# Mutating a minibinder against an FDX-ACB domain-containing protein

The target is an FDX-ACB domain-containing protein from Actinomycetota, possibly a single domain of it.

Target sequence: MPIFSRRALPDDVRRALDLPAGDRVLAAARSGDRWLAATRLALYVVGSAADAGAGPVRRHLWSDVDRASFAPEPPAITVHWVTGSVEELPLDPPVPVAFAQTLRERIQSSVVHVESVTVPGAGPVRVALRRGEAGELFTQVIGTGRVDLADPAVAALLDEVEARVRAAAGLRA

The site includes a strand spanning Phe138 to Gly143, the following loop with Val147 and Leu149, and a helix bearing Leu158, Asp159 and Glu162. Asp64 and Thr83 also belong to this surface.

The binder has 68 residues and initially lacks a reliably modelled position on the target.

Starting sequence: MSLEVNFRSLRDMSKEEFLEELREVLREVKDDEGAERVLRLFLRQGRGNFPKDVTEEDLREVLREVRR

Predicted structure:
Amino acid sequence: MPIFSRRALPDDVRRALDLPAGDRVLAAARSGDRWLAATRLALYVVGSAADAGAGPVRRHLWSDVDRASFAPEPPAITVHWVTGSVEELPLDPPVPVAFAQTLRERIQSSVVHVESVTVPGAGPVRVALRRGEAGELFTQVIGTGRVDLADPAVAALLDEVEARVRAAAGLRA
Amino acid sequence: MSLEVNFRSLRDMSKEEFLEELREVLREVKDDEGAERVLRLFLRQGRGNFPKDVTEEDLREVLREVRR
Repeated sequence: MPIFSRRALPDDVRRALDLPAGDRVLAAARSGDRWLAATRLALYVVGSAADAGAGPVRRHLWSDVDRASFAPEPPAITVHWVTGSVEELPLDPPVPVAFAQTLRERIQSSVVHVESVTVPGAGPVRVALRRGEAGELFTQVIGTGRVDLADPAVAALLDEVEARVRAAAGLRA
Repeated sequence: MSLEVNFRSLRDMSKEEFLEELREVLREVKDDEGAERVLRLFLRQGRGNFPKDVTEEDLREVLREVRR
């Protein structure tokens, strides 16, 4: 059986991804006039209106995704970006089960540990230890509002939560 | 004045833009302990969340500039 996801992606779209060395497409899906490609390192959104080349091309590291969910009727993926924005990506039938499974696996693989906390003045915040493109570990503070780092209670809380999240993975504070 | 800190977007800034945002935050911090906490928050986010040409020494220099 050849690589299933590679057959779904047109050659001009594949070339436009301009993948870094060692990366590869794991799964692909069509979303109206766009293509979605899940690679080992990133999620790509490629517009089909770029006859002079595949542009616009959007590249999002897996650590740029806070979470994603799949709705079956009509089929769509909802991506919650770490920036707080929410993007719905409708999926063309037939439902690309392999793409949805790959998306979930890559997002989960990028999260080493996560803790939720309520930050005064900002509401719920998630502090995640993520795995970056080169395998490096780093923390993210993910929330929907402004975080006032000049507020000493806020800074102390986030400092403590980050330390706990790092310690859960065996890292020094 | 509080600042919106969106850690994801920091990587997409130029080095100059990133350091200026950090200066603005640090200017609002009232004491040295708070400033160290802010610095530590940025340091822990590592190279994946900074512009690629920003170093740990750049962050420490900004702290020294602002708290002098």

Every effect on binding described here, like every structure, comes from computation rather than experiment. Each mutant is made from, and compared with, the best design so far, called the baseline.

## Arg37Met

Arg37Met is predicted to impair binding. It removes a positive charge from binder helix 3, but neither design can be placed with confidence, so contacts cannot explain the result. The binder keeps Arg37.

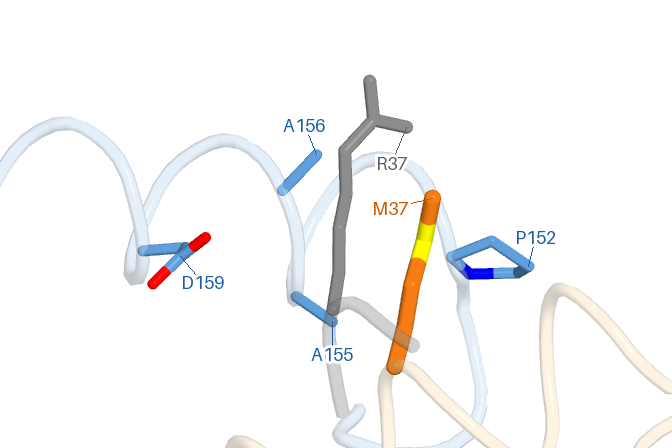
Arg37Met near target Ala155, Ala156 and Asp159, with the old side chain gray, the new one orange and target residues blue. These views use one predicted model apiece and draw its polar contacts as dashes; only those that persist from model to model count as bonds in the text.

## Arg8Met

Arg8Met, in helix 1, is predicted to improve binding. The binder now takes a defined position, with Met8 against target Thr83, Gly84, Gly143 and Thr144. A flexible, nonpolar side chain probably suits these small, uncharged residues better than arginine, whose charge is costly to bury. This mutant becomes the baseline.

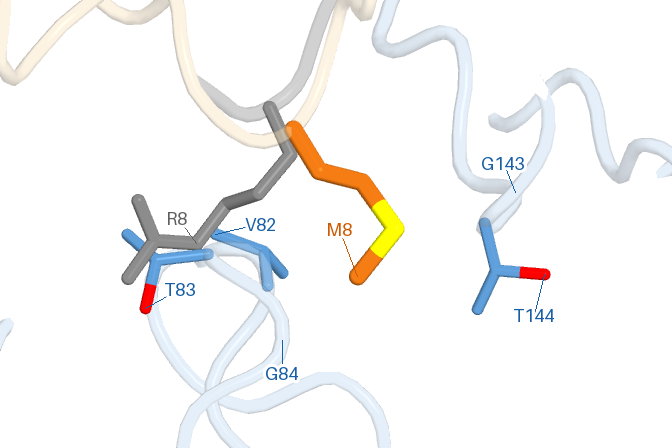
Arg8Met beside target Thr83, Gly84, Gly143 and Thr144, with the old binder superimposed on the new pose.

## Phe50Ile

The loop mutation Phe50Ile is predicted to improve binding greatly. Neither side chain touches the target consistently, but other contacts change. Binder Leu41 gains packing against target Leu149, and binder Gln45 gains a hydrogen bond to target Glu162. Binder Asn49 leaves target Phe138 and moves its hydrogen bond along the target backbone from Thr139 to Val141. The benefit therefore seems indirect, perhaps arising from how the loop settles. Ile50 joins Met8 in the baseline.

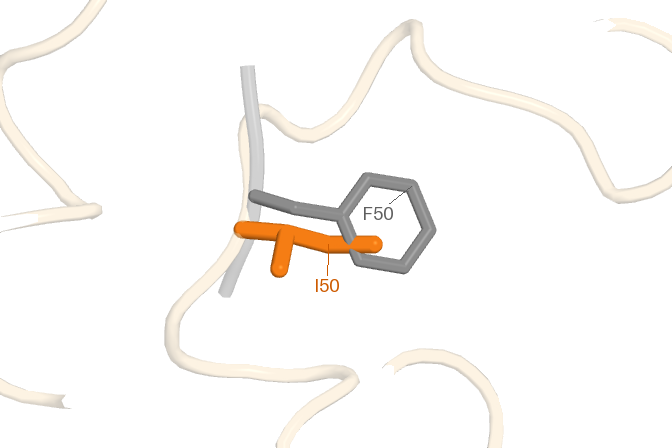
Phe50Ile, with no target residue close enough to draw.

## Gln45His + Gly48Tyr + Asn49Phe + Lys52Tyr

Together, Gln45His + Gly48Tyr + Asn49Phe + Lys52Tyr are predicted to impair binding severely. In the baseline, binder Gln45, Gly48 and Asn49 hydrogen-bond to the target strand, while binder Lys52 forms a salt bridge with target Glu133. The mutant has no dependable placement. Bulky rings may disrupt this polar network, though no single mutation can be blamed. The baseline stands.

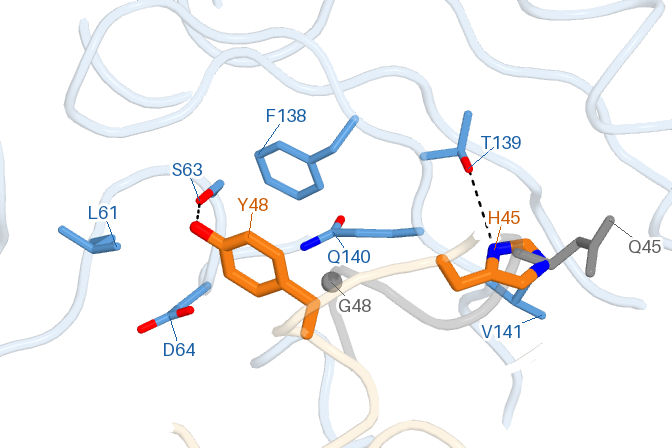
Gln45His and Gly48Tyr with target Phe138, Thr139, Gln140 and Val141.

## Glu4Phe + Met8Arg + Leu10Phe + Leu41Glu

The mutant Glu4Phe + Met8Arg + Leu10Phe + Leu41Glu is predicted to impair binding sharply and is discarded. Its position on the target becomes uncertain. Previously, binder Glu4 pairs with target Arg146, binder Met8 rests on target Thr83, Ile142 and Gly143, and binder Leu41 meets target Leu149 and Leu158. Binder Leu10 has no lasting contact. Placing charges at nonpolar contacts is a plausible cause, but the effects cannot be separated.

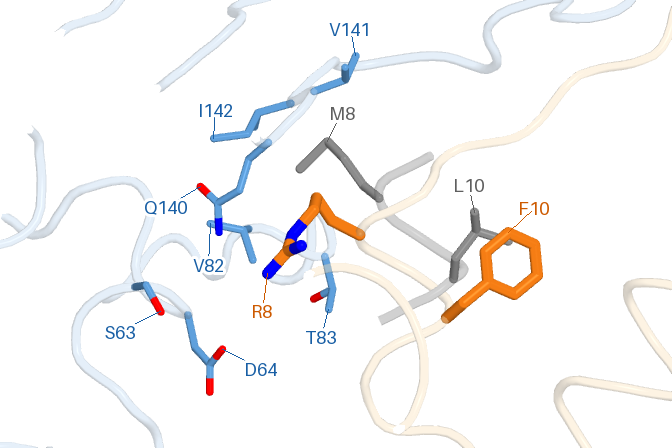
Met8Arg and Leu10Phe with target Asp64, Thr83 and Ile142.

## Glu4Ala + Phe7Leu + Met8Arg + Gln45Asn

Combining Glu4Ala + Phe7Leu + Met8Arg + Gln45Asn is predicted to impair binding greatly. No clear binding position remains. Besides altering the salt bridge, packing and hydrogen bonds at binder positions 4, 8 and 45, the set shrinks binder Phe7, which lies against target Val141, Val147 and Leu149. Reduced hydrophobic contact may contribute. The baseline is retained.

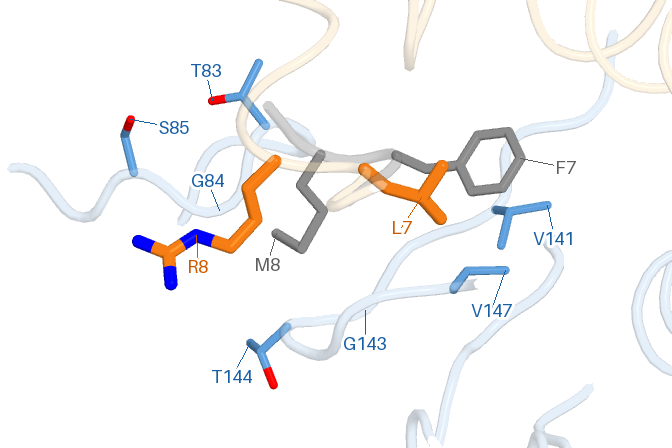
Met8Arg and Phe7Leu with target Thr83, Val141, Gly143 and Val147.

## Met8Gly + Leu39Tyr + Gln45Asp + Gly48Glu

Met8Gly + Leu39Tyr + Gln45Asp + Gly48Glu is predicted to impair binding heavily and is set aside. The mutant cannot be positioned reliably. Binder Leu39 has no persistent target contact to lose, but glycine removes the packing side chain at position 8, and aspartate puts a negative charge where glutamine bonds to target Asp159 and Glu162. Either could matter, as could the loss of flexibility at binder Gly48.

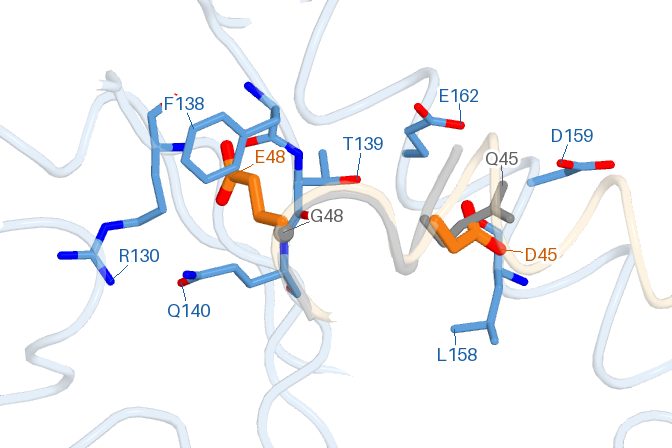
Gln45Asp and Gly48Glu overlaid on the earlier pose, near target Thr139, Asp159 and Glu162.

## Val5Glu

On its own, Val5Glu is predicted to impair binding severely. Binder Val5, in a loop, pairs its backbone with that of target Val147 and touches target Leu149. With glutamate, the complex is no longer well defined, possibly because a carboxylate is poorly accommodated beside these nonpolar residues. Valine stays.

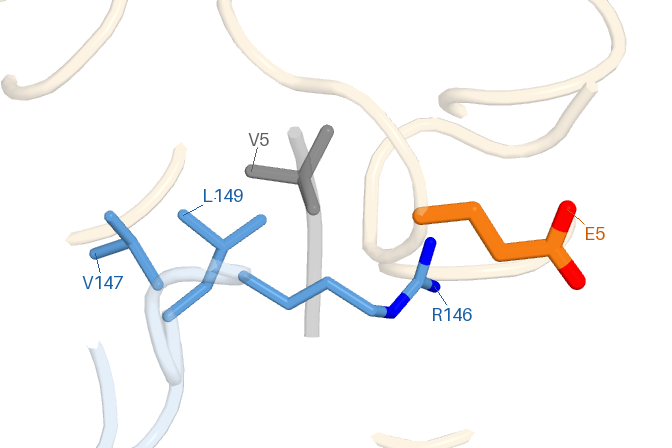
Val5Glu overlaid on the earlier pose, beside target Arg146, Val147 and Leu149.

## Gly48Tyr

Gly48Tyr is predicted to impair binding. Glycine in this loop makes a backbone hydrogen bond with target Thr139. Tyrosine instead packs against target Leu61, Gly132, Glu136 and Phe138 and forms new hydrogen bonds. Meanwhile, binder Met8, Gln45 and Asn49 lose contacts with target Ile142, Glu162 and Val141, respectively. The ring apparently disturbs more than it adds, and glycine is kept.

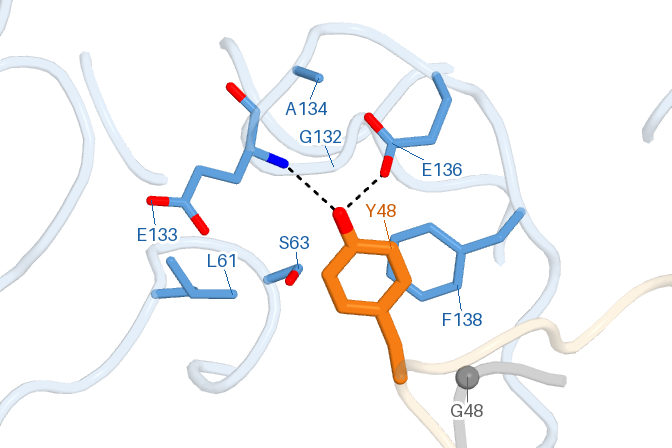
Gly48Tyr with target Leu61, Gly132, Glu136 and Phe138.

## Arg47Lys

In the same loop, Arg47Lys is predicted to impair binding. Arginine lies against target Phe138, whereas lysine finds no stable partner here. Hydrogen bonds from binder Glu4 and Gln45 to target Arg146 and Glu162 also disappear. Arginine's flat guanidinium group may suit the aromatic ring better in this setting. The baseline is unchanged.

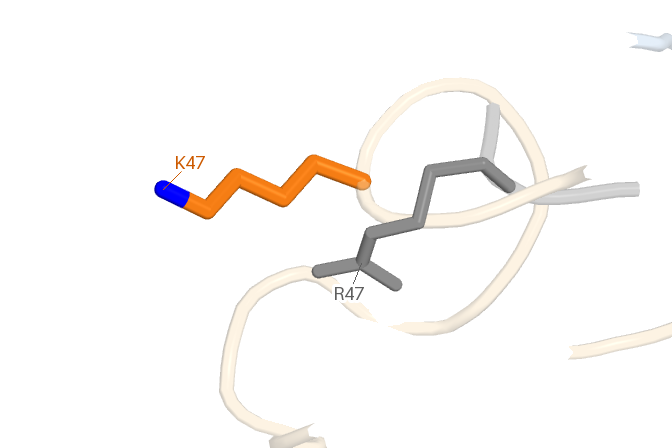
Arg47Lys, with the old binder superimposed on the new pose and no target residue near enough to show.

## Gln45Asn

Gln45Asn is predicted to leave binding about the same. From helix 3, glutamine reaches target Thr139, Leu158, Asp159 and Glu162, while the shorter asparagine bonds only to the Thr139 backbone. New contacts from binder Gly48 and Asn49 to target Gln140 and Val141 may compensate. The baseline keeps glutamine.

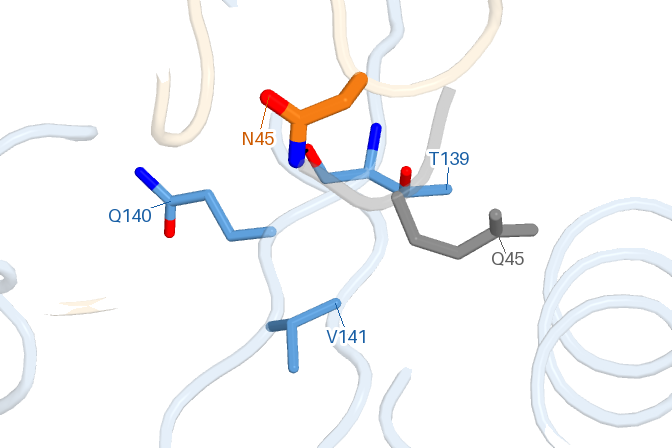
Gln45Asn beside target Thr139, Gln140 and Val141, with the old binder superimposed on the new pose.

## Gln45Glu

Gln45Glu is predicted to impair binding strongly and is not kept. Glutamate resembles glutamine in shape, but replaces a hydrogen-bond donor with a negative charge pressed against target Asp159 and Glu162. Repulsion is the likely explanation. Binder Val25 also loses contact with target Leu149.

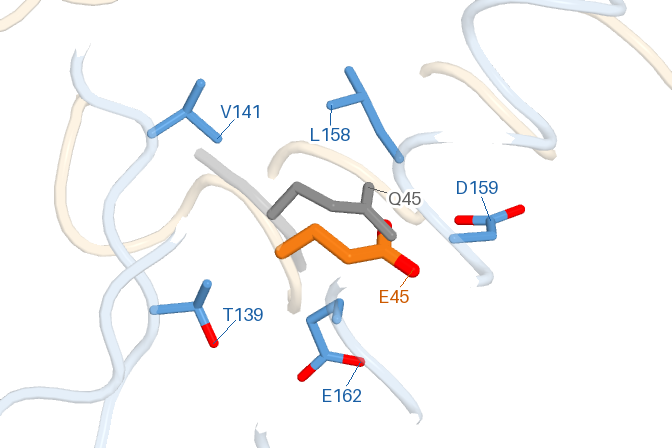
Gln45Glu with target Leu158, Asp159 and Glu162.

## Arg44Asp

The charge reversal Arg44Asp is predicted to impair binding greatly. Binder Arg44, in helix 3, forms a salt bridge with target Glu162 and bonds through its backbone to target Thr139. The mutant has no trustworthy placement, consistent with the acidic target helix repelling another carboxylate. Arginine remains.

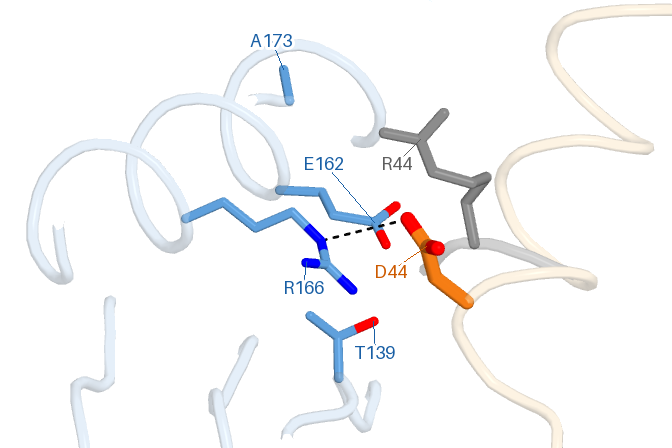
Arg44Asp with target Thr139, Glu162 and Arg166.

## Gln45Val

With Gln45Val, predicted binding is essentially unchanged. Valine keeps the backbone hydrogen bond to target Thr139 and packs against target Leu158 and Glu162. Glutamine's side-chain hydrogen bonds thus appear replaceable, and avoiding negative charge seems to matter more. The baseline stays as it is.

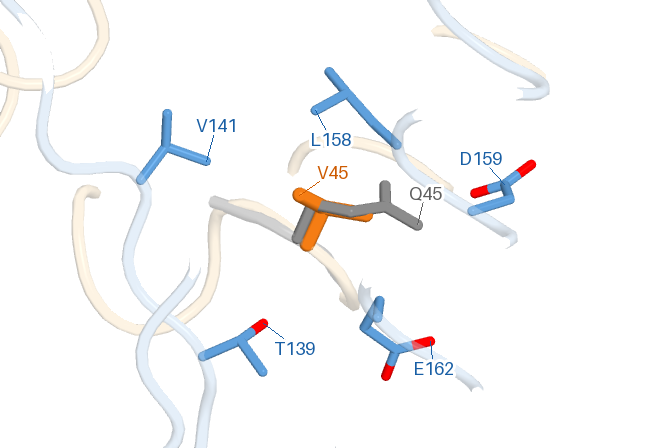
Gln45Val with target Thr139, Leu158 and Glu162.

## Leu41Ile + Gln45Asn + Arg47Lys + Lys52Arg

Together, Leu41Ile + Gln45Asn + Arg47Lys + Lys52Arg are predicted to improve binding, and all four enter the baseline. Binder residue 41 gives up target Leu149, keeps Leu158 and adds Ala155, Asp159 and Glu162. Binder Asn45 bonds to target Thr139. Binder Lys47 maintains the contact with target Phe138 and adds a salt bridge to Glu136, while binder residue 52 switches its salt bridge from target Glu133 to Asp64.

Broader helix packing and new charge pairs may explain the gain, but no mutation earns individual credit. Alone, Gln45Asn is neutral and Arg47Lys unfavorable, so their partners either change or outweigh their effects.

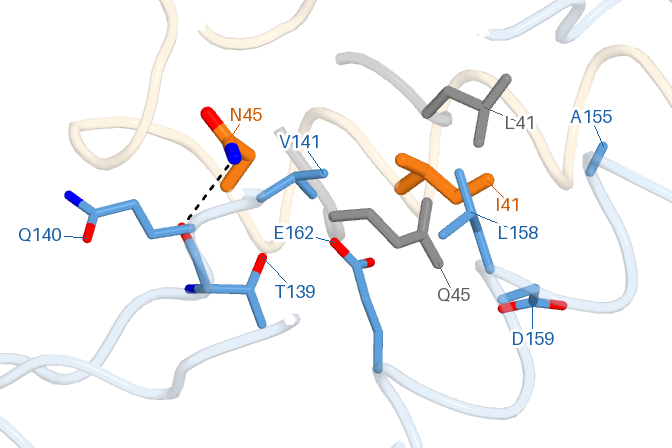
Leu41Ile and Gln45Asn with target Thr139, Ala155, Leu158, Asp159 and Glu162.

## Arg44Asp in the updated baseline

In this background, Arg44Asp is predicted to impair binding severely. Arginine here bridges both target Asp159 and Glu162, whereas aspartate holds no lasting contact. The binder shifts, its Phe7 leaving target Leu149 and its Arg37 leaving target Ala155 and Asp159. Lost charge complementarity again seems responsible, and the mutation is dropped.

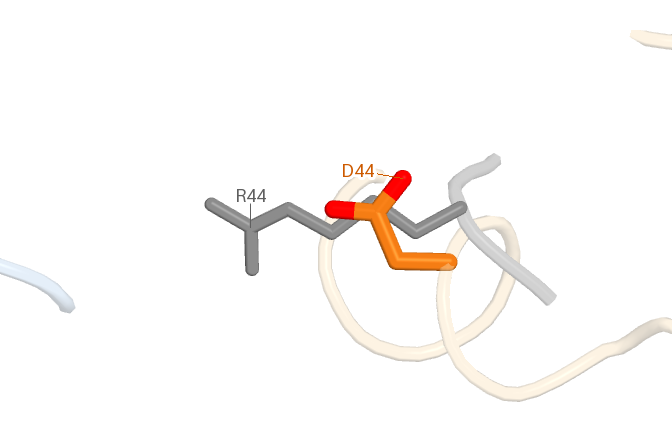
Arg44Asp, with the old binder superimposed on the new pose and no target residue within drawing range.

## The resulting design

The best design carries Arg8Met + Leu41Ile + Gln45Asn + Arg47Lys + Phe50Ile + Lys52Arg. It has a confidently modelled interface and is predicted to bind far better than the starting design.

Final sequence: MSLEVNFMSLRDMSKEEFLEELREVLREVKDDEGAERVLRIFLRNGKGNIPRDVTEEDLREVLREVRR

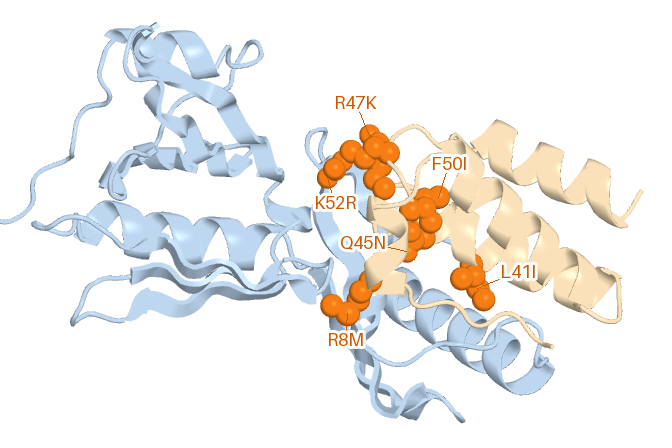
The final complex, with the target pale blue, the binder pale orange and side chains that differ from the start as orange spheres.

## What this target wants from a binder

The predictions favor nonpolar side chains along the target's strand, loop and adjoining helix. Binder Val5 pairs its backbone with target Val147, binder Phe7 covers the patch around target Leu149, binder Met8 lies by target Thr83 and Gly143, and binder Ile41 meets target Leu158. Single mutations support the choices at positions 5 and 8, while those at 7 and 41 rest on contacts and combined mutations.

Opposite target Asp159 and Glu162, the predictions favor positive charge, most clearly binder Arg44, accompanied by Arg37 and Arg40. Binder position 45 accepts neutral glutamine, asparagine or valine. In the following loop, glycine fares better than tyrosine at 48, and isoleucine far better than phenylalanine at 50, despite making no steady target contact. The changes to avoid are an acidic side chain at binder position 5, 44 or 45, arginine at 8, and a bulky ring at 48 or 50.